# Reading a Nanobody Interface on an IS110 Family Transposase

## How the starting design sits

The target is an IS110 family transposase from Hyphomicrobiales, and the sequence used here may be only one domain of it. Transposases are enzymes that move mobile DNA elements.

Target sequence: MPRTSPSRLARDLTPVHSHAAAVDIGATMHVAAVSPRCDPEPVRTFGTFTGDLQRLADWFEPCRVATVALEATGVSWIPLYEVLTQRGFAVS

The binder is a nanobody, a single antibody domain that reaches its target mainly through three loops, CDR1 to CDR3. Its residues are numbered sequentially along the chain.

Starting binder sequence: EVQLVESGGGLVQAGGSLRLFCAASGFTFEDYVIAWLRQAPGKRREWVALITSSGRTLYADSVKDRFTISRDNAKNTVSLQMNSLKPEDTAIYFCARHSNGDYDLWGQGTQVTVSS

A model of the two together, with the target as the first chain:
């Protein structure tokens, strides 16, 4: 975490949803969503290979995503969790 | 040529139903994620629903339980069944092909107008 949380006061005044993303985890592809305020095409899909997961993370950065919610069954989420946490996203 | 063509739009009373179709020309849908998006006058385009190549579906909260997306790979079409329509569903509806993080092909759109 930065020394000052960039969203402490913003959490009280602005919705967290503008910096939140969600990923629906699949075995062969993931469906990822960001706020429509960040991208006019806020829902995109990515493959499951490491390069695809890095591209997903690359998309989240200009959208200023801070938190990511993963929806999954089984263990298919683990590689994405590792990529996202390595890249500095807060994953729940 | 590679194209997407939407059809099935029209005027319908609130509470009514309408079914939209998206047909591919020049390629097959079976390997692609297909999405529906819509744009109301004076508003930004918004995502509505998608269906993956394996048939999994995802919906925007505003249409969940009212709209159903489906695909028929044999006919090379995707459809959007819209039930319990509301005036706020009035928009131009587009189908789009999604691959590799991008929406790379768009239809021209079909108008849906829901009267009160």
């Amino acid at each position: 975490m930065p020394r000052t949380s960039p969203s402490r006061l913003a959490r009280d005044l602005t919705p967290v949803h503008s910096h939140a993303a969600a990923v629906d985890i699949g075995a062969t592809m993931h469906v990822a969503a960001v706020s429509p305020r960040c991208d006019p095409e806020p829902v995109r899909t990515f493959g499951t290979f490491t390069g695809d997961l890095q591209r997903l993370a690359d998309w989240f950065e200009p959208c200023r995503v801070a938190t990511v919610a993963l929806e999954a069954t089984g263990v298919s989420w683990i590689p994405l969790y590792e990529v996202l946490t390595q890249r500095g996203f807060a994953v729940s | 040529e590679v194209q997407l063509v939407e059809s099935g739009g029209g005027l319908v009373q609130a509470g009514g139903s309408l079914r939209l179709f998206c047909a591919a020309s020049g390629f097959t849908f079976e390997d692609y994620v297909i999405a529906w998006l819509r744009q109301a006058p004076g508003k930004r385009r918004e995502w509505v629903a998608l269906i993956t190549s394996s048939g999994r579906t995802l919906y925007a909260d505003s249409v969940k339980d009212r709209f159903t997306i489906s695909r028929d790979n044999a006919k090379n079409t995707v459809s959007l069944q819209m039930n319990s329509l509301k005036p706020e569903d009035t928009a131009i509806y587009f189908c789009a092909r999604h691959s590799n993080g991008d929406y790379d092909l768009w239809g021209q759109g079909t108008q849906v107008t829901v009267s009160s």

Every structure and every outcome below is computed by a model, not measured at the bench.

In the starting pose, CDR3 lies along the target strand that holds V43, R44 and T45. The binder's H98 packs on R44 and T45 and hydrogen-bonds to T45, while its G101 makes backbone hydrogen bonds to the same residues. The binder's Y103 packs on the target's E41 and hydrogen-bonds to the backbone of V43. CDR1 and CDR2 cover a neighboring patch: V33 packs on M29 and T45, T52 on M29, and L58 on V31. At the framework edge, the binder's R45 forms a salt bridge with E41, and W47 packs on V43.

Each step below tries one or more replacements on the running best, which at first is this starting design.

## CDR2 at position 58

Where does the L58H variant, altered near the end of CDR2, stand relative to the running best in binding the target? It is predicted to stand ahead, by a plain margin, and it becomes the new running best. L58 only packs on the target's V31. H58 keeps that contact, adds packing on L13 and D24, and hydrogen-bonds to D24. A likely reason is that a polar ring can satisfy the acidic D24 where a greasy side chain cannot. Nearby, the binder's R56 also gains a hydrogen bond to the backbone of M29.

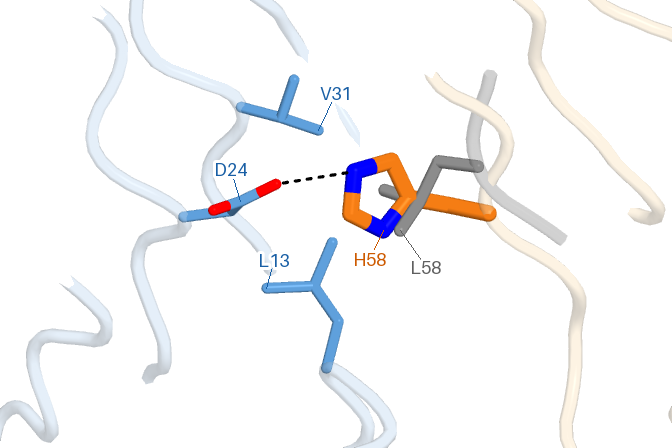
L58H in close-up, with the old side chain in gray, the new one in orange and the target's L13, D24 and V31 in blue. Here and below, any dashes link polar atoms that lie close in one sampled model; some don't hold up in repeat predictions, and the text doesn't count them.

## CDR3 at position 103

Is the Y103V variant, changed late in CDR3, a poorer binder of the target than the running best? Yes, it is predicted to be plainly poorer, so the running best stays. Y103 packs on the target's E41 and hydrogen-bonds to the backbone of V43, whereas V103 holds no steady contact. Valine has neither an aromatic ring nor a polar group, which probably explains the loss. The disturbance spreads to the binder's H98, which gives up its packing on R44 and its hydrogen bond to the backbone of T45.

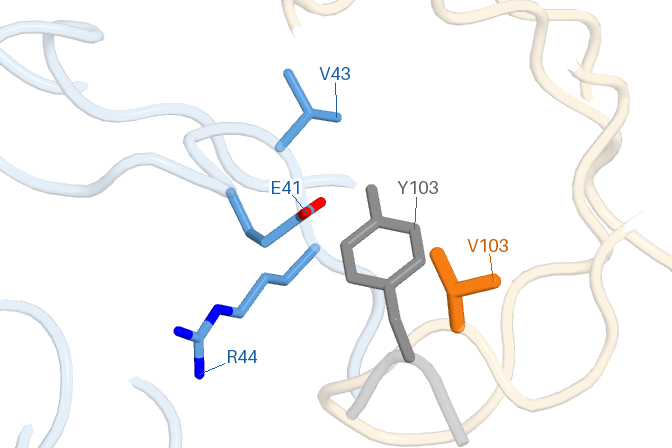
Y103V in close-up, with the target's E41, V43 and R44.

True or false: Y103W, which trades one aromatic side chain for a larger one, would cost the binder some of its binding to the target? True, and the predicted loss is large; the running best is unchanged. The model finds no trustworthy placement for W103, so there are no new contacts to read. Tryptophan keeps an aromatic ring but is bulkier and lacks tyrosine's hydroxyl, and either difference could matter.

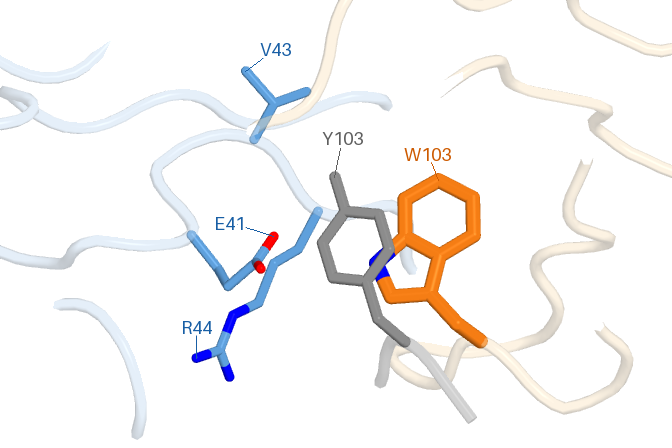
Y103W in close-up, with the target's E41, V43 and R44.

Where does the S53T/Y103F variant, with one replacement in CDR2 and one in CDR3, stand relative to the running best? Far behind, according to the prediction, and it is not carried forward. S53 merely grazes the target's M29, while Y103 has the contacts already described. Neither new side chain is placed reliably. Phenylalanine is tyrosine without the hydroxyl, so a lost hydrogen bond to V43 is a plausible contributor, but the paired replacements cannot be separated here.

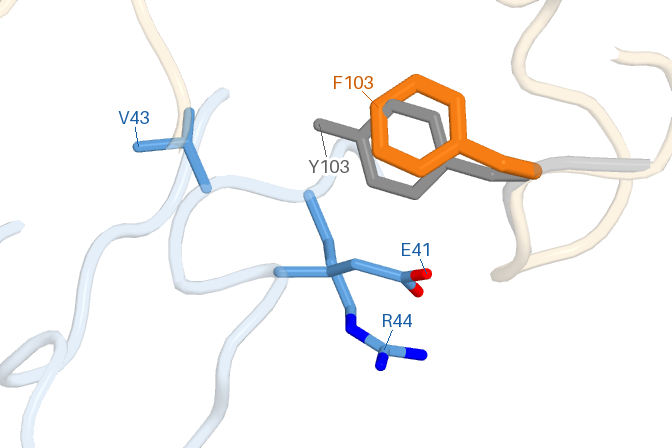
Y103F in close-up, laid onto the earlier design's pose, with the target's E41, V43 and R44.

## CDR3 at position 98

Is the H98Y variant, changed near the start of CDR3, a poorer binder than the running best? Yes, it is predicted to be much poorer, and the running best holds. H98 packs on the target's R44 and T45 and hydrogen-bonds to T45, through both its backbone and its side chain. No dependable pose emerges for Y98. Tyrosine is larger than histidine, so crowding is possible, but the contacts do not settle the matter.

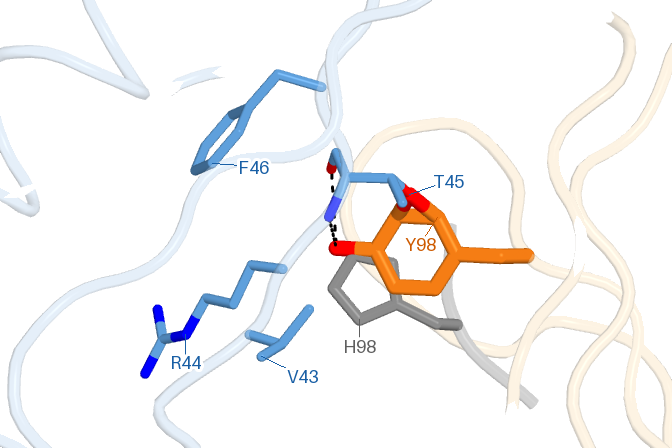
H98Y in close-up, with the target's V43, R44, T45 and F46.

True or false: H98D, which puts an acidic side chain at that same position, would cost the binder some of its binding? False; the prediction is a large gain, and this variant becomes the running best. D98 keeps the hydrogen bonds to T45, though it gives up H98's packing. The likely benefit is charge, since a negative side chain suits a site beside the target's positive R44. Elsewhere, Y103 now packs on R44, R56 hydrogen-bonds to the backbone of D24, and the binder's D61 no longer sits close to the like-charged D12.

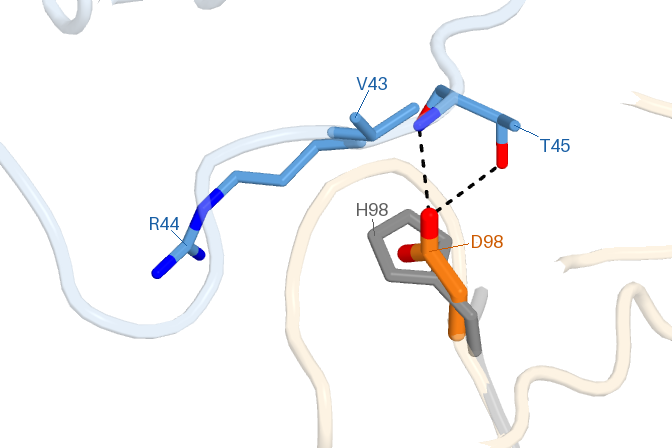
H98D in close-up, with the target's V43, R44 and T45.

Where does the D98N/Y103Q variant, which alters both of these CDR3 positions, stand relative to the running best? It is predicted to fall far behind, so the running best remains. D98 had been bonding to T45, and Y103 had been packing on E41 and R44 and bonding to the backbone of V43. Neither replacement is confidently placed. The pair removes a negative charge and an aromatic ring together, and this step cannot say which loss weighs more.

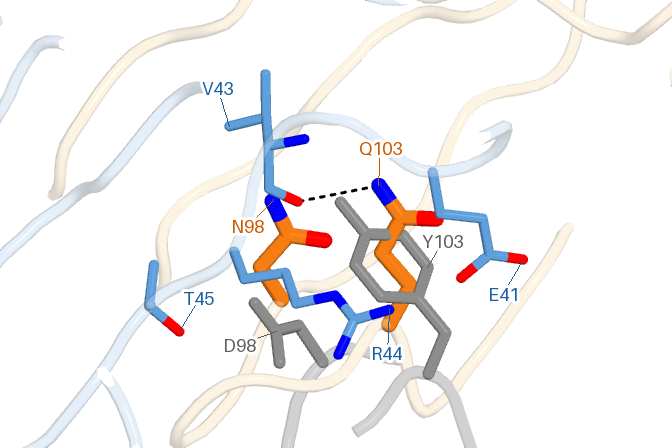
D98N and Y103Q in close-up, with the target's E41, V43, R44 and T45.

## The CDR3 glycine

Is the T52P/G101N variant, with one replacement in CDR2 and one in CDR3, a poorer binder than the running best? Yes, the predicted drop is large, and the variant is set aside. T52 packs on the target's M29, while G101 makes backbone hydrogen bonds to R44 and T45. The model gives no reliable position for P52 or N101. Proline is rigid and asparagine adds a side chain where glycine has none, so either might disturb its loop; the blame cannot be divided.

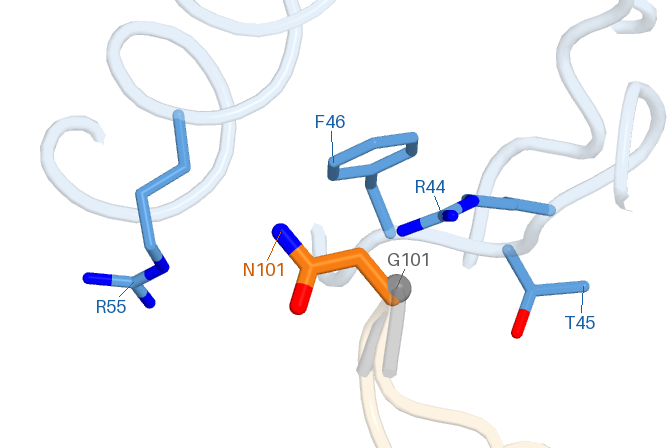
G101N in close-up, with the target's R44, T45, F46 and R55.

True or false: G101M, tried alone, would cost the binder some of its binding to the target? True, with a large predicted loss, and the running best stays in place. The glycine's contacts with R44 and T45 come entirely from its backbone. M101 has no confident placement, so what replaces them is unknown. Methionine brings a long side chain to a spot that had none, and lack of room is a reasonable guess.

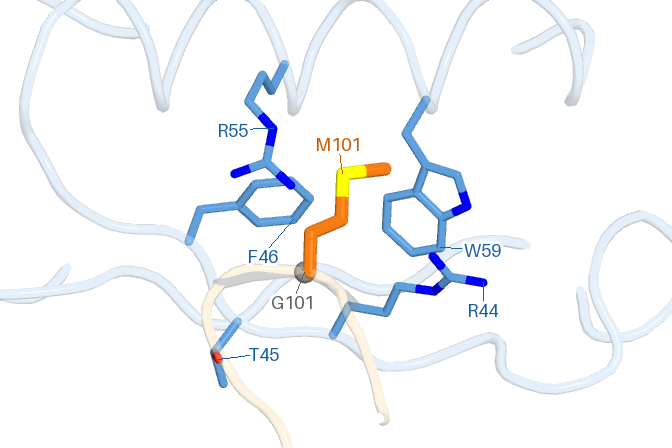
G101M in close-up, with the target's R44, T45, F46, R55 and W59.

## CDR1, CDR2 and the tyrosine again

Where does the E30K/H58L variant, with replacements in CDR1 and CDR2, stand relative to the running best? Far behind, the model predicts, and it goes no further. Position 30 has no steady target contact before or after. At 58, histidine's hydrogen bond to D24 disappears, leaving leucine packed on L13 and V31. Losing a polar partner for D24 probably hurts, although E30K also changes the binder's charge and cannot be excluded. R56 loses its bond to the backbone of D24, and D61 again sits close to the like-charged D12.

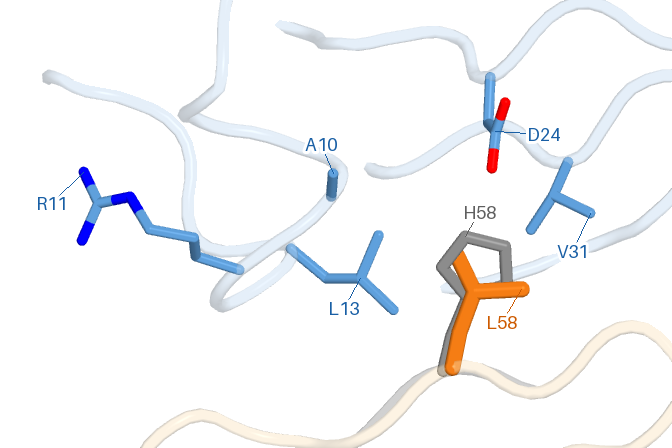
H58L in close-up, with the target's A10, R11, L13, D24 and V31.

Is the Y103A variant, which trims the CDR3 tyrosine to a very small side chain, a poorer binder than the running best? Yes, much poorer by prediction, and nothing is carried forward. Y103 packs on the target's E41 and R44 and bonds to the backbone of V43. A103 is not placed with confidence, but alanine has no ring and no polar group with which to replace those contacts, which fits the loss.

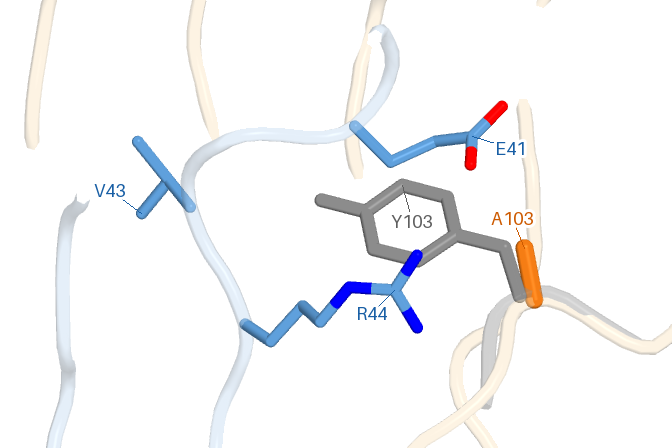
Y103A in close-up, laid onto the earlier design's pose, with the target's E41, V43 and R44.

True or false: L50S, at the start of CDR2, would cost the binder some of its binding to the target? True; a plain loss is predicted, and the running best does not change. L50 packs on the target's V43, while S50 makes only marginal contact with it. Serine is smaller and more polar, a poor match for a greasy valine. The binder's V33 also loses its packing on M29.

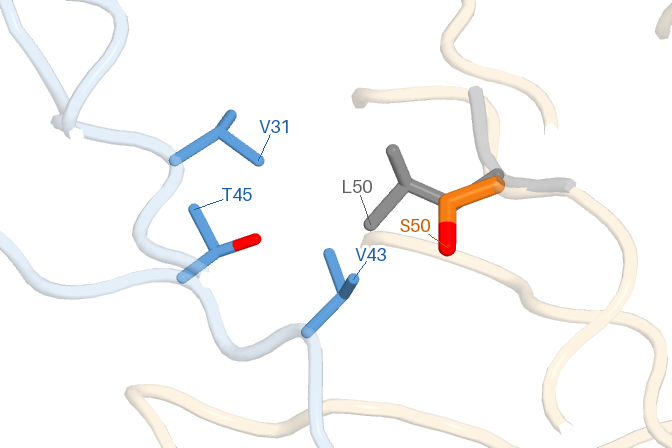
L50S in close-up, with the target's V31, V43 and T45.

Where does the V33A/S53N variant, with one replacement in CDR1 and one in CDR2, stand relative to the running best? Ahead, by a plain predicted margin, and it becomes the new running best. A33 keeps V33's packing on M29 and T45 despite its smaller size. N53 packs on M29, which S53 had only brushed, perhaps because asparagine is larger. L50 now packs on T45, and D98 packs on R44 and T45. The gain belongs to the pair, since neither replacement is tested alone here.

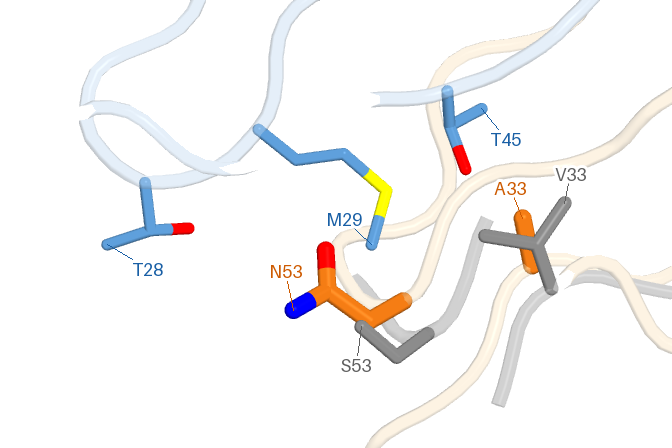
V33A and S53N in close-up, with the target's T28, M29 and T45.

## Across CDR3 and CDR2

Is the G101K variant, which puts a long, positively charged side chain in CDR3, a poorer binder than the running best? Yes, it is predicted to be far poorer, and the running best is kept. The glycine's backbone hydrogen bonds to R44 and T45 vanish, and K101 has only a faint contact with R44. Bringing a positive charge toward the target's positive R44 is a likely handicap, on top of the added bulk. Y103 loses its packing on R44 as well.

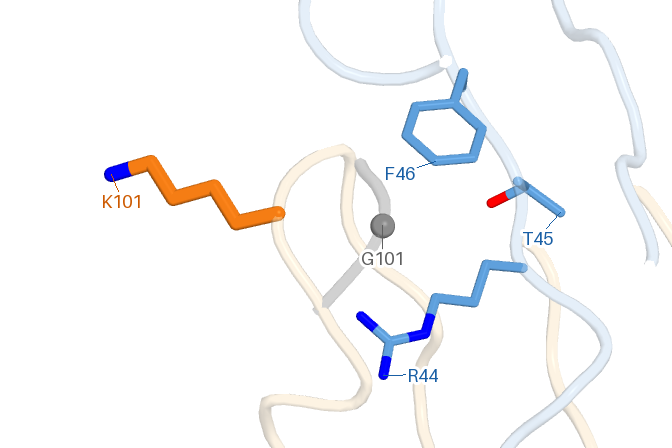
G101K in close-up, with the target's R44, T45 and F46.

True or false: Y103L, a greasy replacement for the CDR3 tyrosine, would cost the binder some of its binding? True, and heavily so in the prediction; the running best stands. Y103's packing on E41 and R44 and its bond to V43 have no readable successor, because L103 lacks a reliable pose. Leucine has size but no ring or hydroxyl, so greasiness alone is probably not enough here.

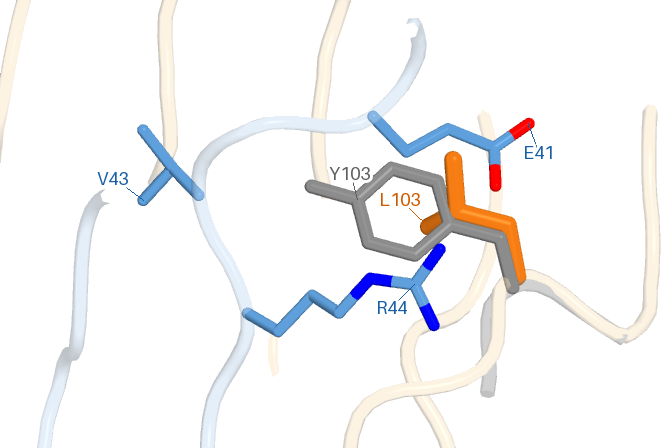
Y103L in close-up, laid onto the earlier design's pose, with the target's E41, V43 and R44.

Where does the G101D variant, which places an acidic side chain in CDR3, stand relative to the running best? Far behind in the prediction, so it is dropped. G101 serves through its backbone bonds to R44 and T45, and D101 has no dependable placement. A negative charge might be expected to suit R44, yet it brings no predicted benefit at this position. The need for a residue without a side chain may outweigh it.

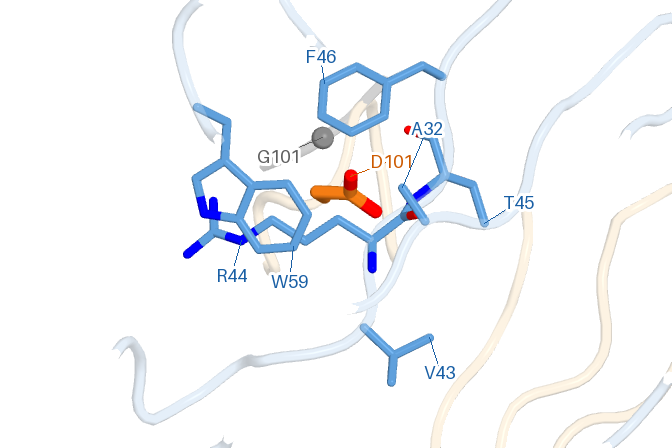
G101D in close-up, laid onto the earlier design's pose, with the target's A32, V43, R44, T45, F46 and W59.

Is the N53T variant, changed in the middle of CDR2, a poorer binder than the running best? No, it is predicted to be about equivalent, and the running best keeps N53. Both side chains pack on the target's M29, which suggests that asparagine's particular chemistry is not essential. A33 does lose its own packing on M29, without any clear predicted penalty.

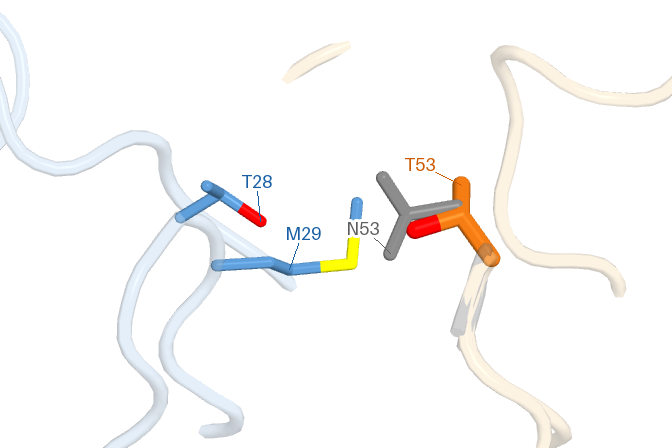
N53T in close-up, with the target's T28 and M29.

True or false: D98N, which removes a negative charge while nearly preserving size, would cost the binder some of its binding? True; the loss is predicted to be plain, and the running best remains. N98 retains the packing on R44 and T45 and the hydrogen bonds to T45, so its direct contacts do not explain the drop. The missing charge beside R44 is the likeliest reason. The binder's N100 also loses a backbone hydrogen bond to R55, and Y103 its packing on R44.

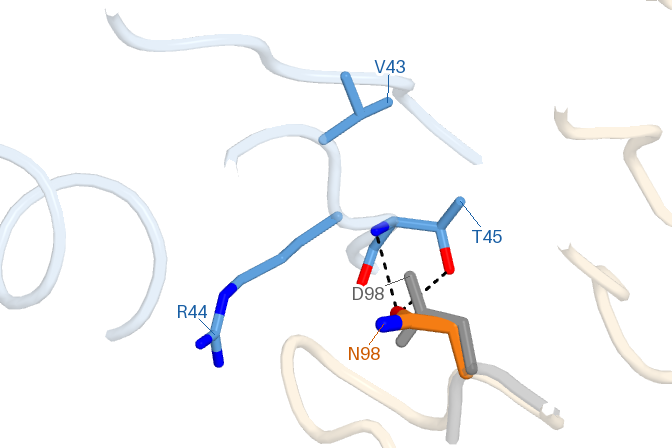
D98N in close-up, with the target's V43, R44 and T45.

Where does the G101W/Y103W variant, with large aromatic replacements at both CDR3 positions, stand relative to the running best? Far behind, by prediction, and it is not adopted. The glycine's backbone bonds and the tyrosine's contacts with E41, R44 and V43 give way to side chains with no confident placement. So much added bulk may not fit, though the step cannot apportion the harm.

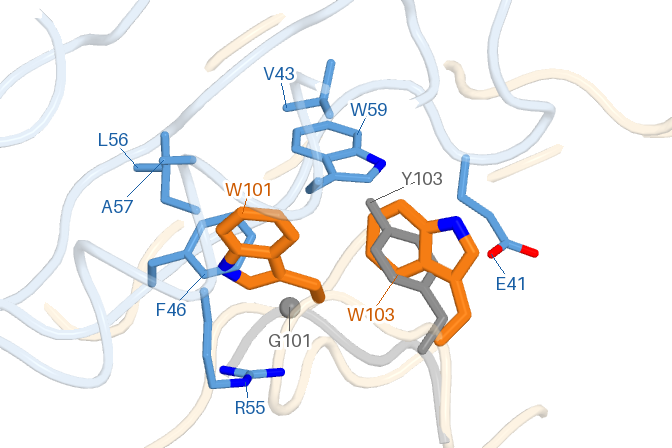
G101W and Y103W in close-up, laid onto the earlier design's pose, with the target's E41, V43, F46, R55, L56, A57 and W59.

The overall best is therefore the design carrying L58H, H98D, V33A and S53N, predicted to be a far better binder than the starting design.

Final binder sequence: EVQLVESGGGLVQAGGSLRLFCAASGFTFEDYAIAWLRQAPGKRREWVALITNSGRTHYADSVKDRFTISRDNAKNTVSLQMNSLKPEDTAIYFCARDSNGDYDLWGQGTQVTVSS

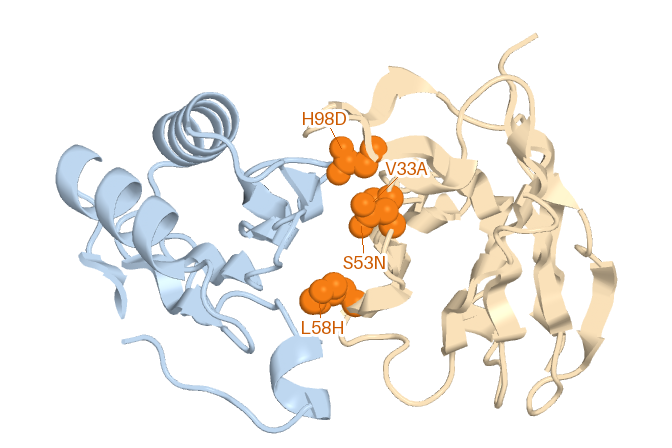
The whole final complex, with the target in pale blue, the binder in pale orange and the side chains that differ from the start as orange spheres.

## What this target wants from a binder

The predictions favor a CDR3 that follows the target's V43 to T45 strand closely. Position 98 favors a negative side chain beside R44: aspartate is preferred to histidine and to asparagine. Position 101 favors glycine, since every side chain tried there is predicted to be far worse, whether alone or in a pair. Position 103 favors tyrosine, which combines a ring with a hydroxyl; no substitute matches it, aromatic, greasy or polar, though phenylalanine and glutamine were tried only in pairs.

In CDR2, position 58 favors histidine, which can bond to D24 while packing on L13 and V31. Position 50 favors a greasy side chain near V43 and T45. Position 53 accepts asparagine or threonine against M29. Alanine at 33 works alongside asparagine at 53, but its own share of that gain remains open.

The final model also shows the binder's R45 paired with E41, R56 with D24 and K64 with D12. These charge pairs look worth keeping, although no step tests them directly. What the predictions advise against is bulk at 101, loss of the tyrosine at 103, loss of the negative charge at 98, and a small polar side chain at 50.